Target, a YbaB/EbfC DNA-binding family protein from Cellulomonas: MRTDVWLADLQEQARRRLEDAAELQSRVAQVRATASDRSGTVTVTVDATGHLLDVQYASVGDLTPERLRTATLEAVAAARAAGDAQLVRATEGLVGAESLQDMVRGRVPEETRTALESELARYRDDAGRDAVR

Starting binder: SADLLGVFLRIKYIIEDLIEVRKYVDASKDDDNFEEVKESARKMVKAFKRDFKSIVERYGDDISDELEEDVEKLIELGQAKIDHYS

The two are predicted to dock like this:
Amino acid sequence: MRTDVWLADLQEQARRRLEDAAELQSRVAQVRATASDRSGTVTVTVDATGHLLDVQYASVGDLTPERLRTATLEAVAAARAAGDAQLVRATEGLVGAESLQDMVRGRVPEETRTALESELARYRDDAGRDAVR
Amino acid sequence: SADLLGVFLRIKYIIEDLIEVRKYVDASKDDDNFEEVKESARKMVKAFKRDFKSIVERYGDDISDELEEDVEKLIELGQAKIDHYS
Repeated sequence: MRTDVWLADLQEQARRRLEDAAELQSRVAQVRATASDRSGTVTVTVDATGHLLDVQYASVGDLTPERLRTATLEAVAAARAAGDAQLVRATEGLVGAESLQDMVRGRVPEETRTALESELARYRDDAGRDAVR
Repeated sequence: SADLLGVFLRIKYIIEDLIEVRKYVDASKDDDNFEEVKESARKMVKAFKRDFKSIVERYGDDISDELEEDVEKLIELGQAKIDHYS
């Protein structure tokens, strides 16, 4: 393999991965999920991380505070479930679901952590046997 | 946390690319152009180092000290390995 071809191949791979990351970030930033409680009393919109963006109330008649509380919690849960589903769909083909959960929680994927640790161990073993030229 | 997805995907790719560069250098050690392979690898690792430093500068509060230290160690060891082939 010629050096100029090898360098071009690695740079192209790095470029494609950067584009994939930017596209993933864009898709995630556009997630908006809206859902209501069973009765349609409370409607909630969340972003990809489950942050509330909006809450709307239908005409409620004589709703008690406890029923409003329950409807609100149900609408939030439903909106967050819809957001999670939308997020999985938006990231399909780029990352697996477990990797996605790790990264949104501020971690590298488990398999990447394992690869990192194995590579570091490889270097420690090489140091014990002397460097190769 | 959605902002972090892109950040940690970039860190994932840096780790994976560092490992791929090491594998390619090892596989190329008997090639006629091995000195050119080493120089190209050196440039690639330097670029990954700059990228990671940029990430840490902006998002360091979101990256564990352990992960930051381990990636920096991987970069340093990768650079040293390429130099030892000289």

All structures and binding effects described here are computational predictions, with no experimental measurements behind them.

## Variant 1: D3L

What does D3L, near the start of the binder's first helix, do to binding?

Prediction: Binding is improved, and this variant becomes the reference, the design that the next swap is made on and compared with. The aspartate only grazes target Q25, whereas leucine rests against target T49. Binder A2 gains contact with target A48 and L87, and binder S1 forms a backbone hydrogen bond with target V104, although binder F8 loses target V108. Replacing a charge with a nonpolar side chain probably helps seat this end of the helix.

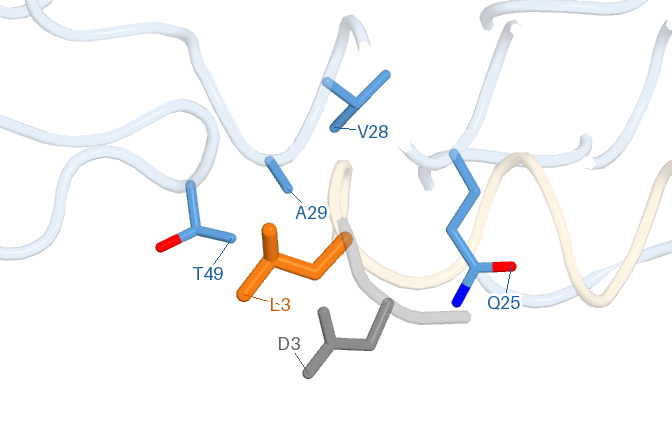
D3L beside target Q25, V28, A29 and T49, with the old side chain gray, the new one orange and target residues blue. Each close-up shows one of several predicted models, with close polar atoms joined by dashes; the text goes by what most predictions agree on, which may be fewer bonds.

## Variant 2: G6P and G78L

How does the binder respond to G6P in helix 1 with G78L in helix 3?

Prediction: The pair is beneficial and is carried into the reference. Proline lies against target L24 and Q25, which glycine hardly reaches, and binder F8 regains target V108. Position 78 only brushes target Y123 with either residue. Proline can be tolerated near the start of a helix and may stiffen it, while leucine favors a helix more than glycine does, so either swap could contribute.

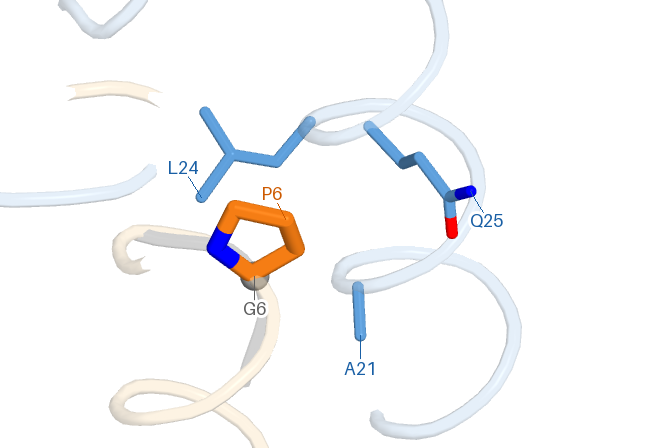
G6P with target A21, L24 and Q25.

## Variant 3: F8M, Y24H and S40A

What follows from F8M and Y24H in helix 1, together with S40A in helix 2?

Prediction: Binding is improved, and all three swaps join the reference. Methionine covers the same target residues as phenylalanine: M103, G106, R107 and V108. Histidine keeps target W6 but gives up the tyrosine's contacts with T3, L7 and L10, while alanine adds target W6 to the serine's contact with L7. Binder V21 also reaches W6, and binder E20 hydrogen-bonds to target Q13. The surface around W6 may fit better, but no single swap can be credited.

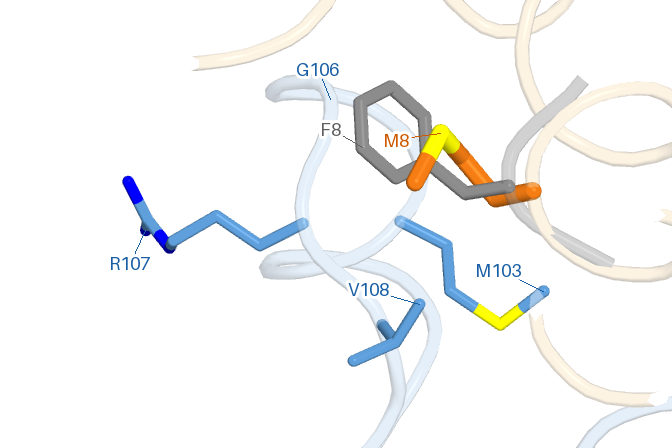
F8M with target M103, G106, R107 and V108.

## Variant 4: L5I and E36D

Do the conservative swaps L5I in helix 1 and E36D in helix 2 matter?

Prediction: Binding is essentially unchanged, so the reference stays. Isoleucine loses target L24 but holds the rest of leucine's hydrophobic pocket, formed by target L87, L100, M103 and V104. Aspartate touches target T3 as glutamate does. Both sites seem to accept a close chemical relative.

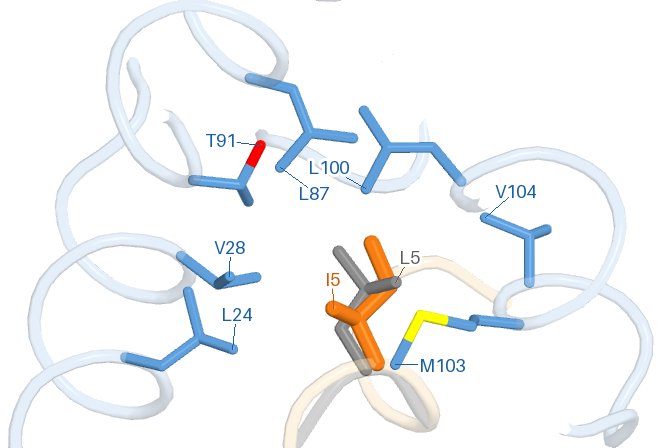
L5I among target L24, L87, L100, M103 and V104.

## Variant 5: K12Y and D17E

What is the effect of combining K12Y and D17E, both in helix 1?

Prediction: The combination is deleterious and is dropped. Tyrosine keeps target T112 but loses the lysine's contact with P109. Glutamate preserves the salt bridge to target R17 and touches A14, yet gives up aspartate's hydrogen bond to Q13 and contact with L10. The salt bridge from binder D70 to target R113 also disappears. Side-chain length may matter at position 17, though the tyrosine could equally be responsible.

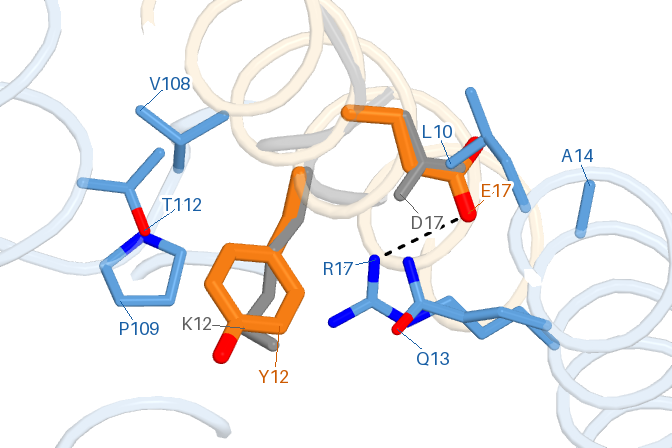
D17E and K12Y with target L10, Q13, A14, R17, P109 and T112.

## Variant 6: L5F and I63L

How does L5F in helix 1 fare alongside I63L in a binder loop?

Prediction: Binding is greatly reduced, and neither swap is kept. Phenylalanine reaches target T91 and V95 but loses L87 and V104, and binder P6 and L9 both come away from target L24. Position 63 has no lasting target contact with either side chain. The ring probably fits the pocket less well than leucine or isoleucine, although an effect of I63L on the binder's fold cannot be excluded.

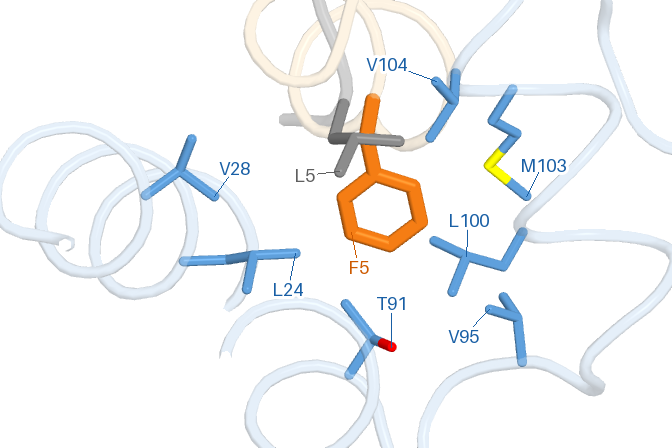
L5F with target L24, T91, V95, L100, M103 and V104.

## Variant 7: L9M and D17Y

What happens when helix 1 receives L9M and D17Y?

Prediction: These swaps are strongly deleterious, and the reference stands. Methionine extends beyond leucine's contact with target L24 to D20, A21 and L94. Tyrosine lies along target L10, Q13, A14 and R17 and hydrogen-bonds to the backbone of Q13 and A14, but it cannot form aspartate's salt bridge to R17. Binder E20 also loses its hydrogen bond to Q13. The lost polar pairings may outweigh the added packing, though neither swap is isolated.

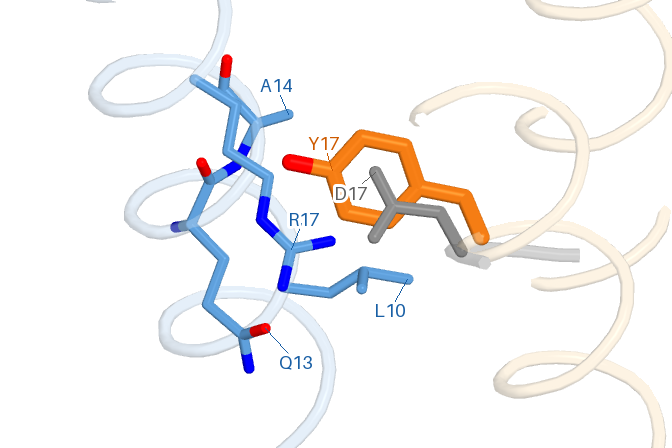
D17Y with target L10, Q13, A14 and R17.

## Variant 8: D70K

Does reversing a charge with D70K, in helix 3, alter binding?

Prediction: The swap is neutral and is not adopted. Aspartate forms a salt bridge with target R113, and lysine forms one with target E117 instead. Both lie against target L116 and L120. This stretch of the target offers partners of both signs, which probably lets one ion pair replace the other.

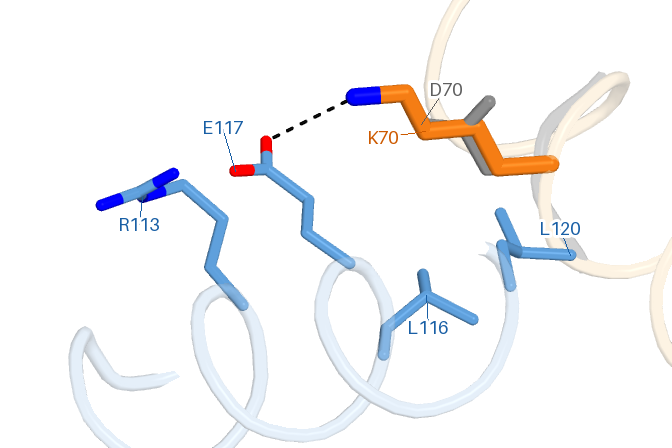
D70K with target R113, L116, E117 and L120.

## Variant 9: L4Y, E16I and L74A

What comes of L4Y and E16I in helix 1, plus L74A in helix 3?

Prediction: Binding is reduced, so the set is discarded. Tyrosine meets target R105 and G106, which leucine only skims. Isoleucine, however, gives up glutamate's salt bridge to target R17, and alanine is too short to maintain leucine's packing against target L116, E119 and L120. Either loss could plausibly explain the decline.

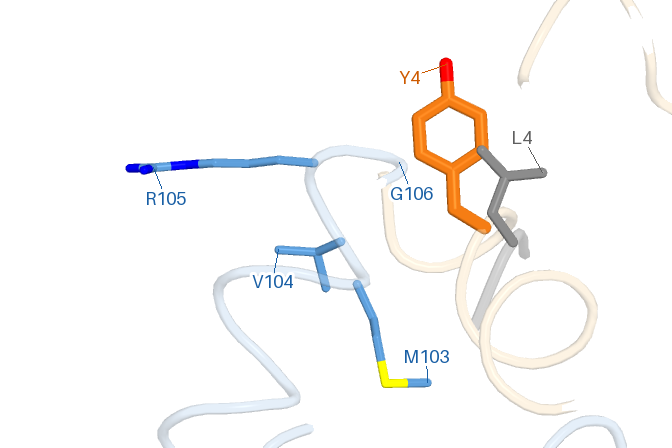
L4Y with target M103, V104, R105 and G106.

## Variant 10: S1G, L9I and E66Q

How do S1G at the N-terminus, L9I in helix 1 and E66Q in helix 3 act together?

Prediction: Together they are strongly deleterious and are left out. Glycine retains the serine's backbone hydrogen bond with target V104. Isoleucine keeps target L24 and adds V95 and M103. Glutamine loses the salt bridge to target R113 and drifts out of contact, though it also removes a like charge near target E117. The missing bridge is one possible cause, and isoleucine's lower preference for helices is another.

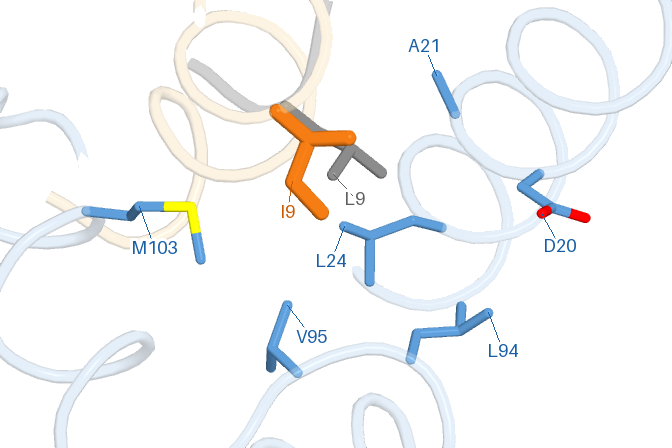
L9I with target D20, A21, L24, L94, V95 and M103.

## Variant 11: P6S

What does P6S do in the early part of helix 1?

Prediction: Binding is sharply reduced, and proline stays. Serine hydrogen-bonds to target Q25 but loses proline's contact with L24. The neighboring residues rearrange: binder A2 moves from target A48 toward Q25, V28 and A29, binder L3 leaves target T49, and binder L5 leaves target L87. This single swap suggests that proline's rigid, nonpolar ring positions the helix tip in a way the new hydrogen bond cannot replace.

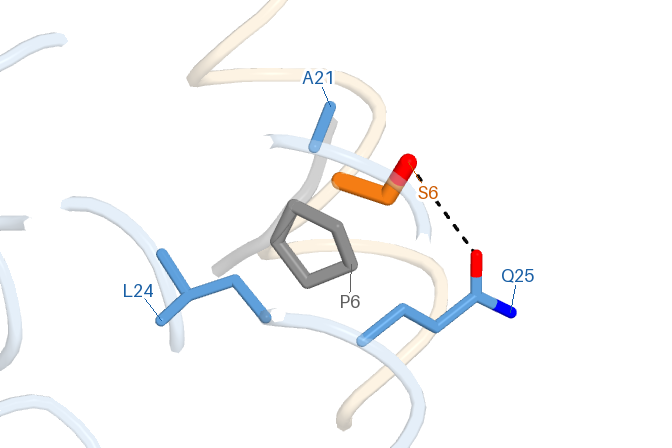
P6S with target A21, L24 and Q25.

## Variant 12: L4I, M8L and L78T

What is the result of L4I and M8L in helix 1, with L78T in helix 3?

Prediction: The trio is deleterious and is not retained. Position 4 remains at the fringe of the interface, near target M103, and position 78 still only brushes target Y123. Leucine at position 8 keeps target M103, G106 and R107 but loses V108. These modest contact changes do not clearly explain the result. Isoleucine and threonine branch close to the backbone and might make their helices less stable.

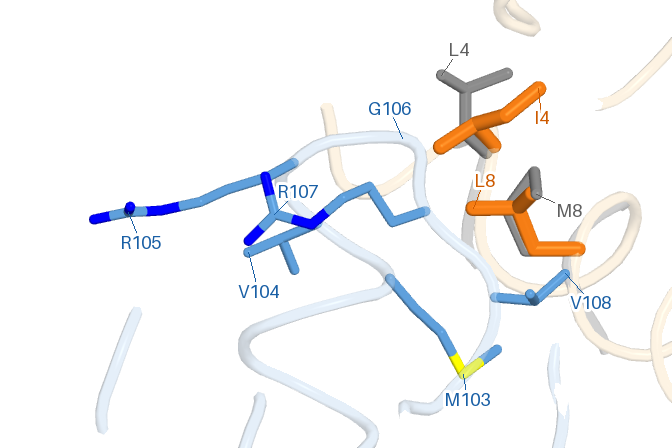
M8L and L4I along target M103 through V108.

## Variant 13: L4F

How does L4F in helix 1 behave on its own?

Prediction: Binding is about the same, leaving the reference in place. Phenylalanine settles against target R105 and G106, where leucine makes only glancing contact. This edge site appears to have room for a ring without rewarding it. Tyrosine makes the same contacts in variant 9, hinting that the decline there comes from E16I or L74A.

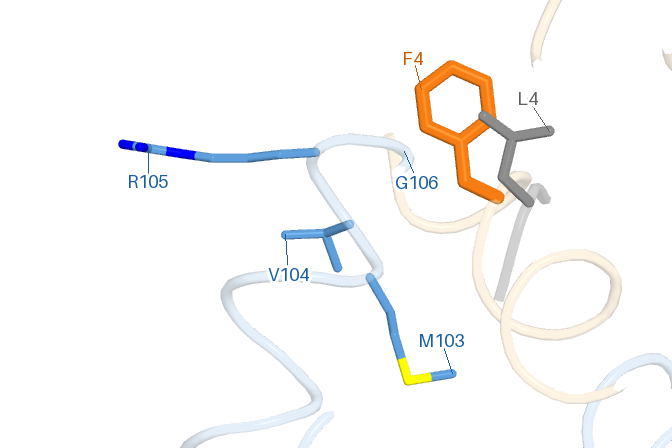
L4F with target M103, V104, R105 and G106.

## Variant 14: I19H

What changes with I19H, further along helix 1?

Prediction: The swap is neutral, and the reference keeps isoleucine. Isoleucine touches target A115 and E119, while histidine touches only E119. A polar ring seems acceptable beside this charged residue, and the contact with A115 appears dispensable.

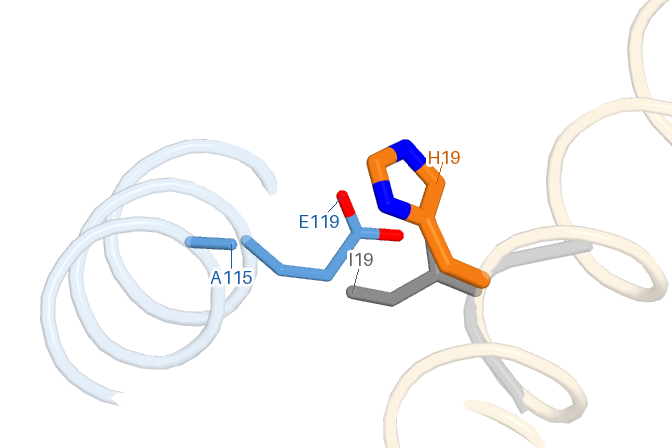
I19H with target A115 and E119.

## Variant 15: M8I

How does the binder take M8I in helix 1?

Prediction: Binding is effectively unchanged, so methionine remains. Isoleucine holds target M103, G106 and V108 but not R107, and binder I11 loses its contact with V108. The site apparently accepts nonpolar side chains of different shapes without needing every contact that methionine makes.

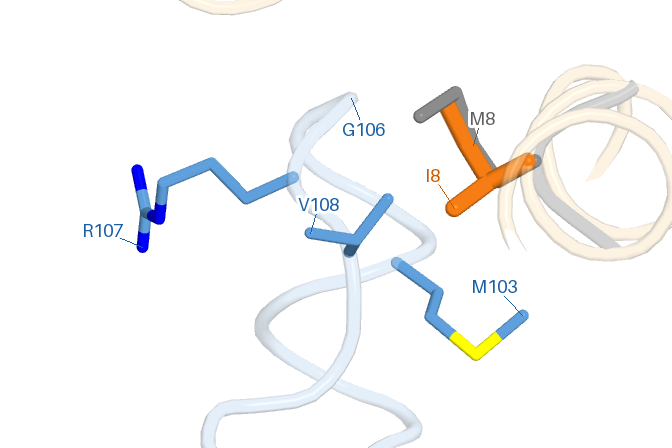
M8I with target M103, G106, R107 and V108.

## Variant 16: A2I

What does enlarging a residue at the tip of helix 1, with A2I, bring?

Prediction: Binding is reduced, and the swap is set aside. Alanine touches target A48, and isoleucine adds V28, T49 and L87. Binder L5, however, loses its own contact with L87. The bulkier side chain may prop the helix away from the pocket that L5 fills.

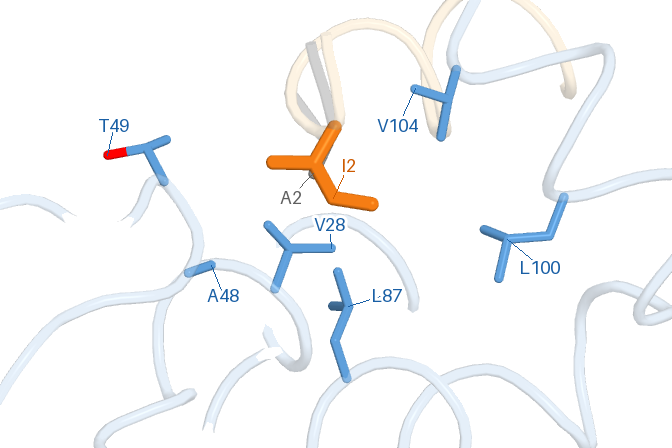
A2I with target V28, A48, T49 and L87.

## Variant 17: M8W and Y13L

How do M8W and Y13L, both in helix 1, affect binding?

Prediction: The pair is strongly deleterious and is not carried forward. Tryptophan touches the same target residues as methionine. Leucine stays against target R17 but lacks the hydroxyl with which tyrosine hydrogen-bonds to target D20. Binder D17 and E20 also lose their hydrogen bonds to target Q13. Disruption of this polar network is a plausible cause, though tryptophan's bulk may contribute.

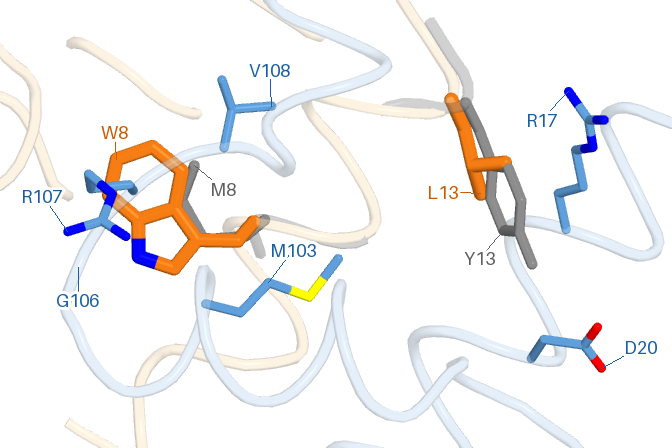
M8W and Y13L with target R17, D20, M103, G106, R107 and V108.

## Variant 18: A2G

What does removing the methyl group at the tip of helix 1, with A2G, bring?

Prediction: Binding is greatly reduced, and alanine is retained. Glycine loses target A48 and only grazes T49, while binder L5 slips from target L87 and V104. Glycine probably loosens the helix tip as well as removing a contact. Since isoleucine is also predicted to be deleterious, this position seems to need a small side chain.

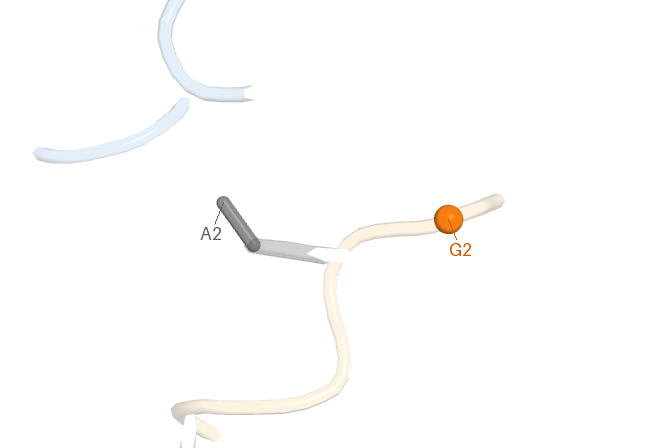
A2G, with the old binder overlaid on the new pose and no target residue near enough to be drawn.

## What the predictions favor

The best design overall is variant 3, which carries D3L, G6P, F8M, Y24H, S40A and G78L. Its predicted binding is greatly improved over the starting binder, and its interface is modelled with confidence.

Final binder: SALLLPVMLRIKYIIEDLIEVRKHVDASKDDDNFEEVKEAARKMVKAFKRDFKSIVERYGDDISDELEEDVEKLIELLQAKIDHYS

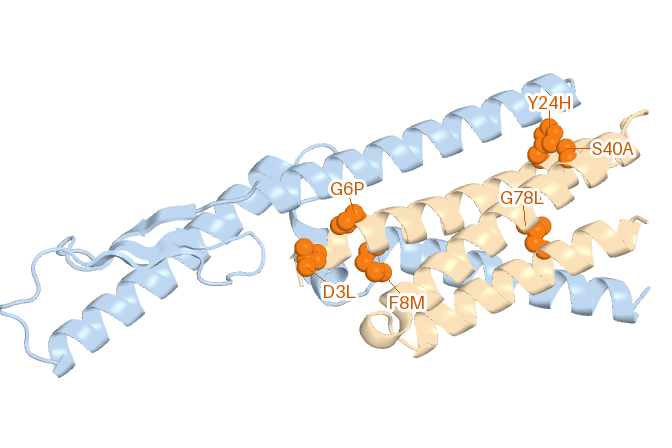
The final complex, with the target pale blue, the binder pale orange and side chains that differ from the start shown as orange spheres.

The predictions favor a closely fitted, nonpolar start to binder helix 1. That means alanine at position 2 against target A48, leucine at 3 against T49, and proline at 6 against L24 and Q25. Leucine or isoleucine at binder position 5 suits the pocket around target L87, L100, M103 and V104, and methionine or isoleucine at 8 suits M103, G106 and V108.

Further along, the favored design turns polar: binder Y13 hydrogen-bonds to target D20, binder E16 and D17 pair with target R17, and binder D17 and E20 hydrogen-bond to target Q13. Binder V21, H24 and A40 surround target W6. In helix 3, binder L74 covers target L116 and L120, and binder E66 pairs with target R113. Support for these residues comes from modelled contacts and combined swaps, so their individual importance is less certain. Binder positions 4, 19 and 70 each tolerate the single swap tried.

The predictions argue most directly against glycine or isoleucine at binder position 2 and serine at 6. More tentatively, they disfavor an aromatic ring at 5, replacing leucine at 9, and swaps that break the polar pairings with target Q13, R17 and D20. Extra contacts alone do not ensure better predicted binding, especially when they come at the expense of a neighbor's fit.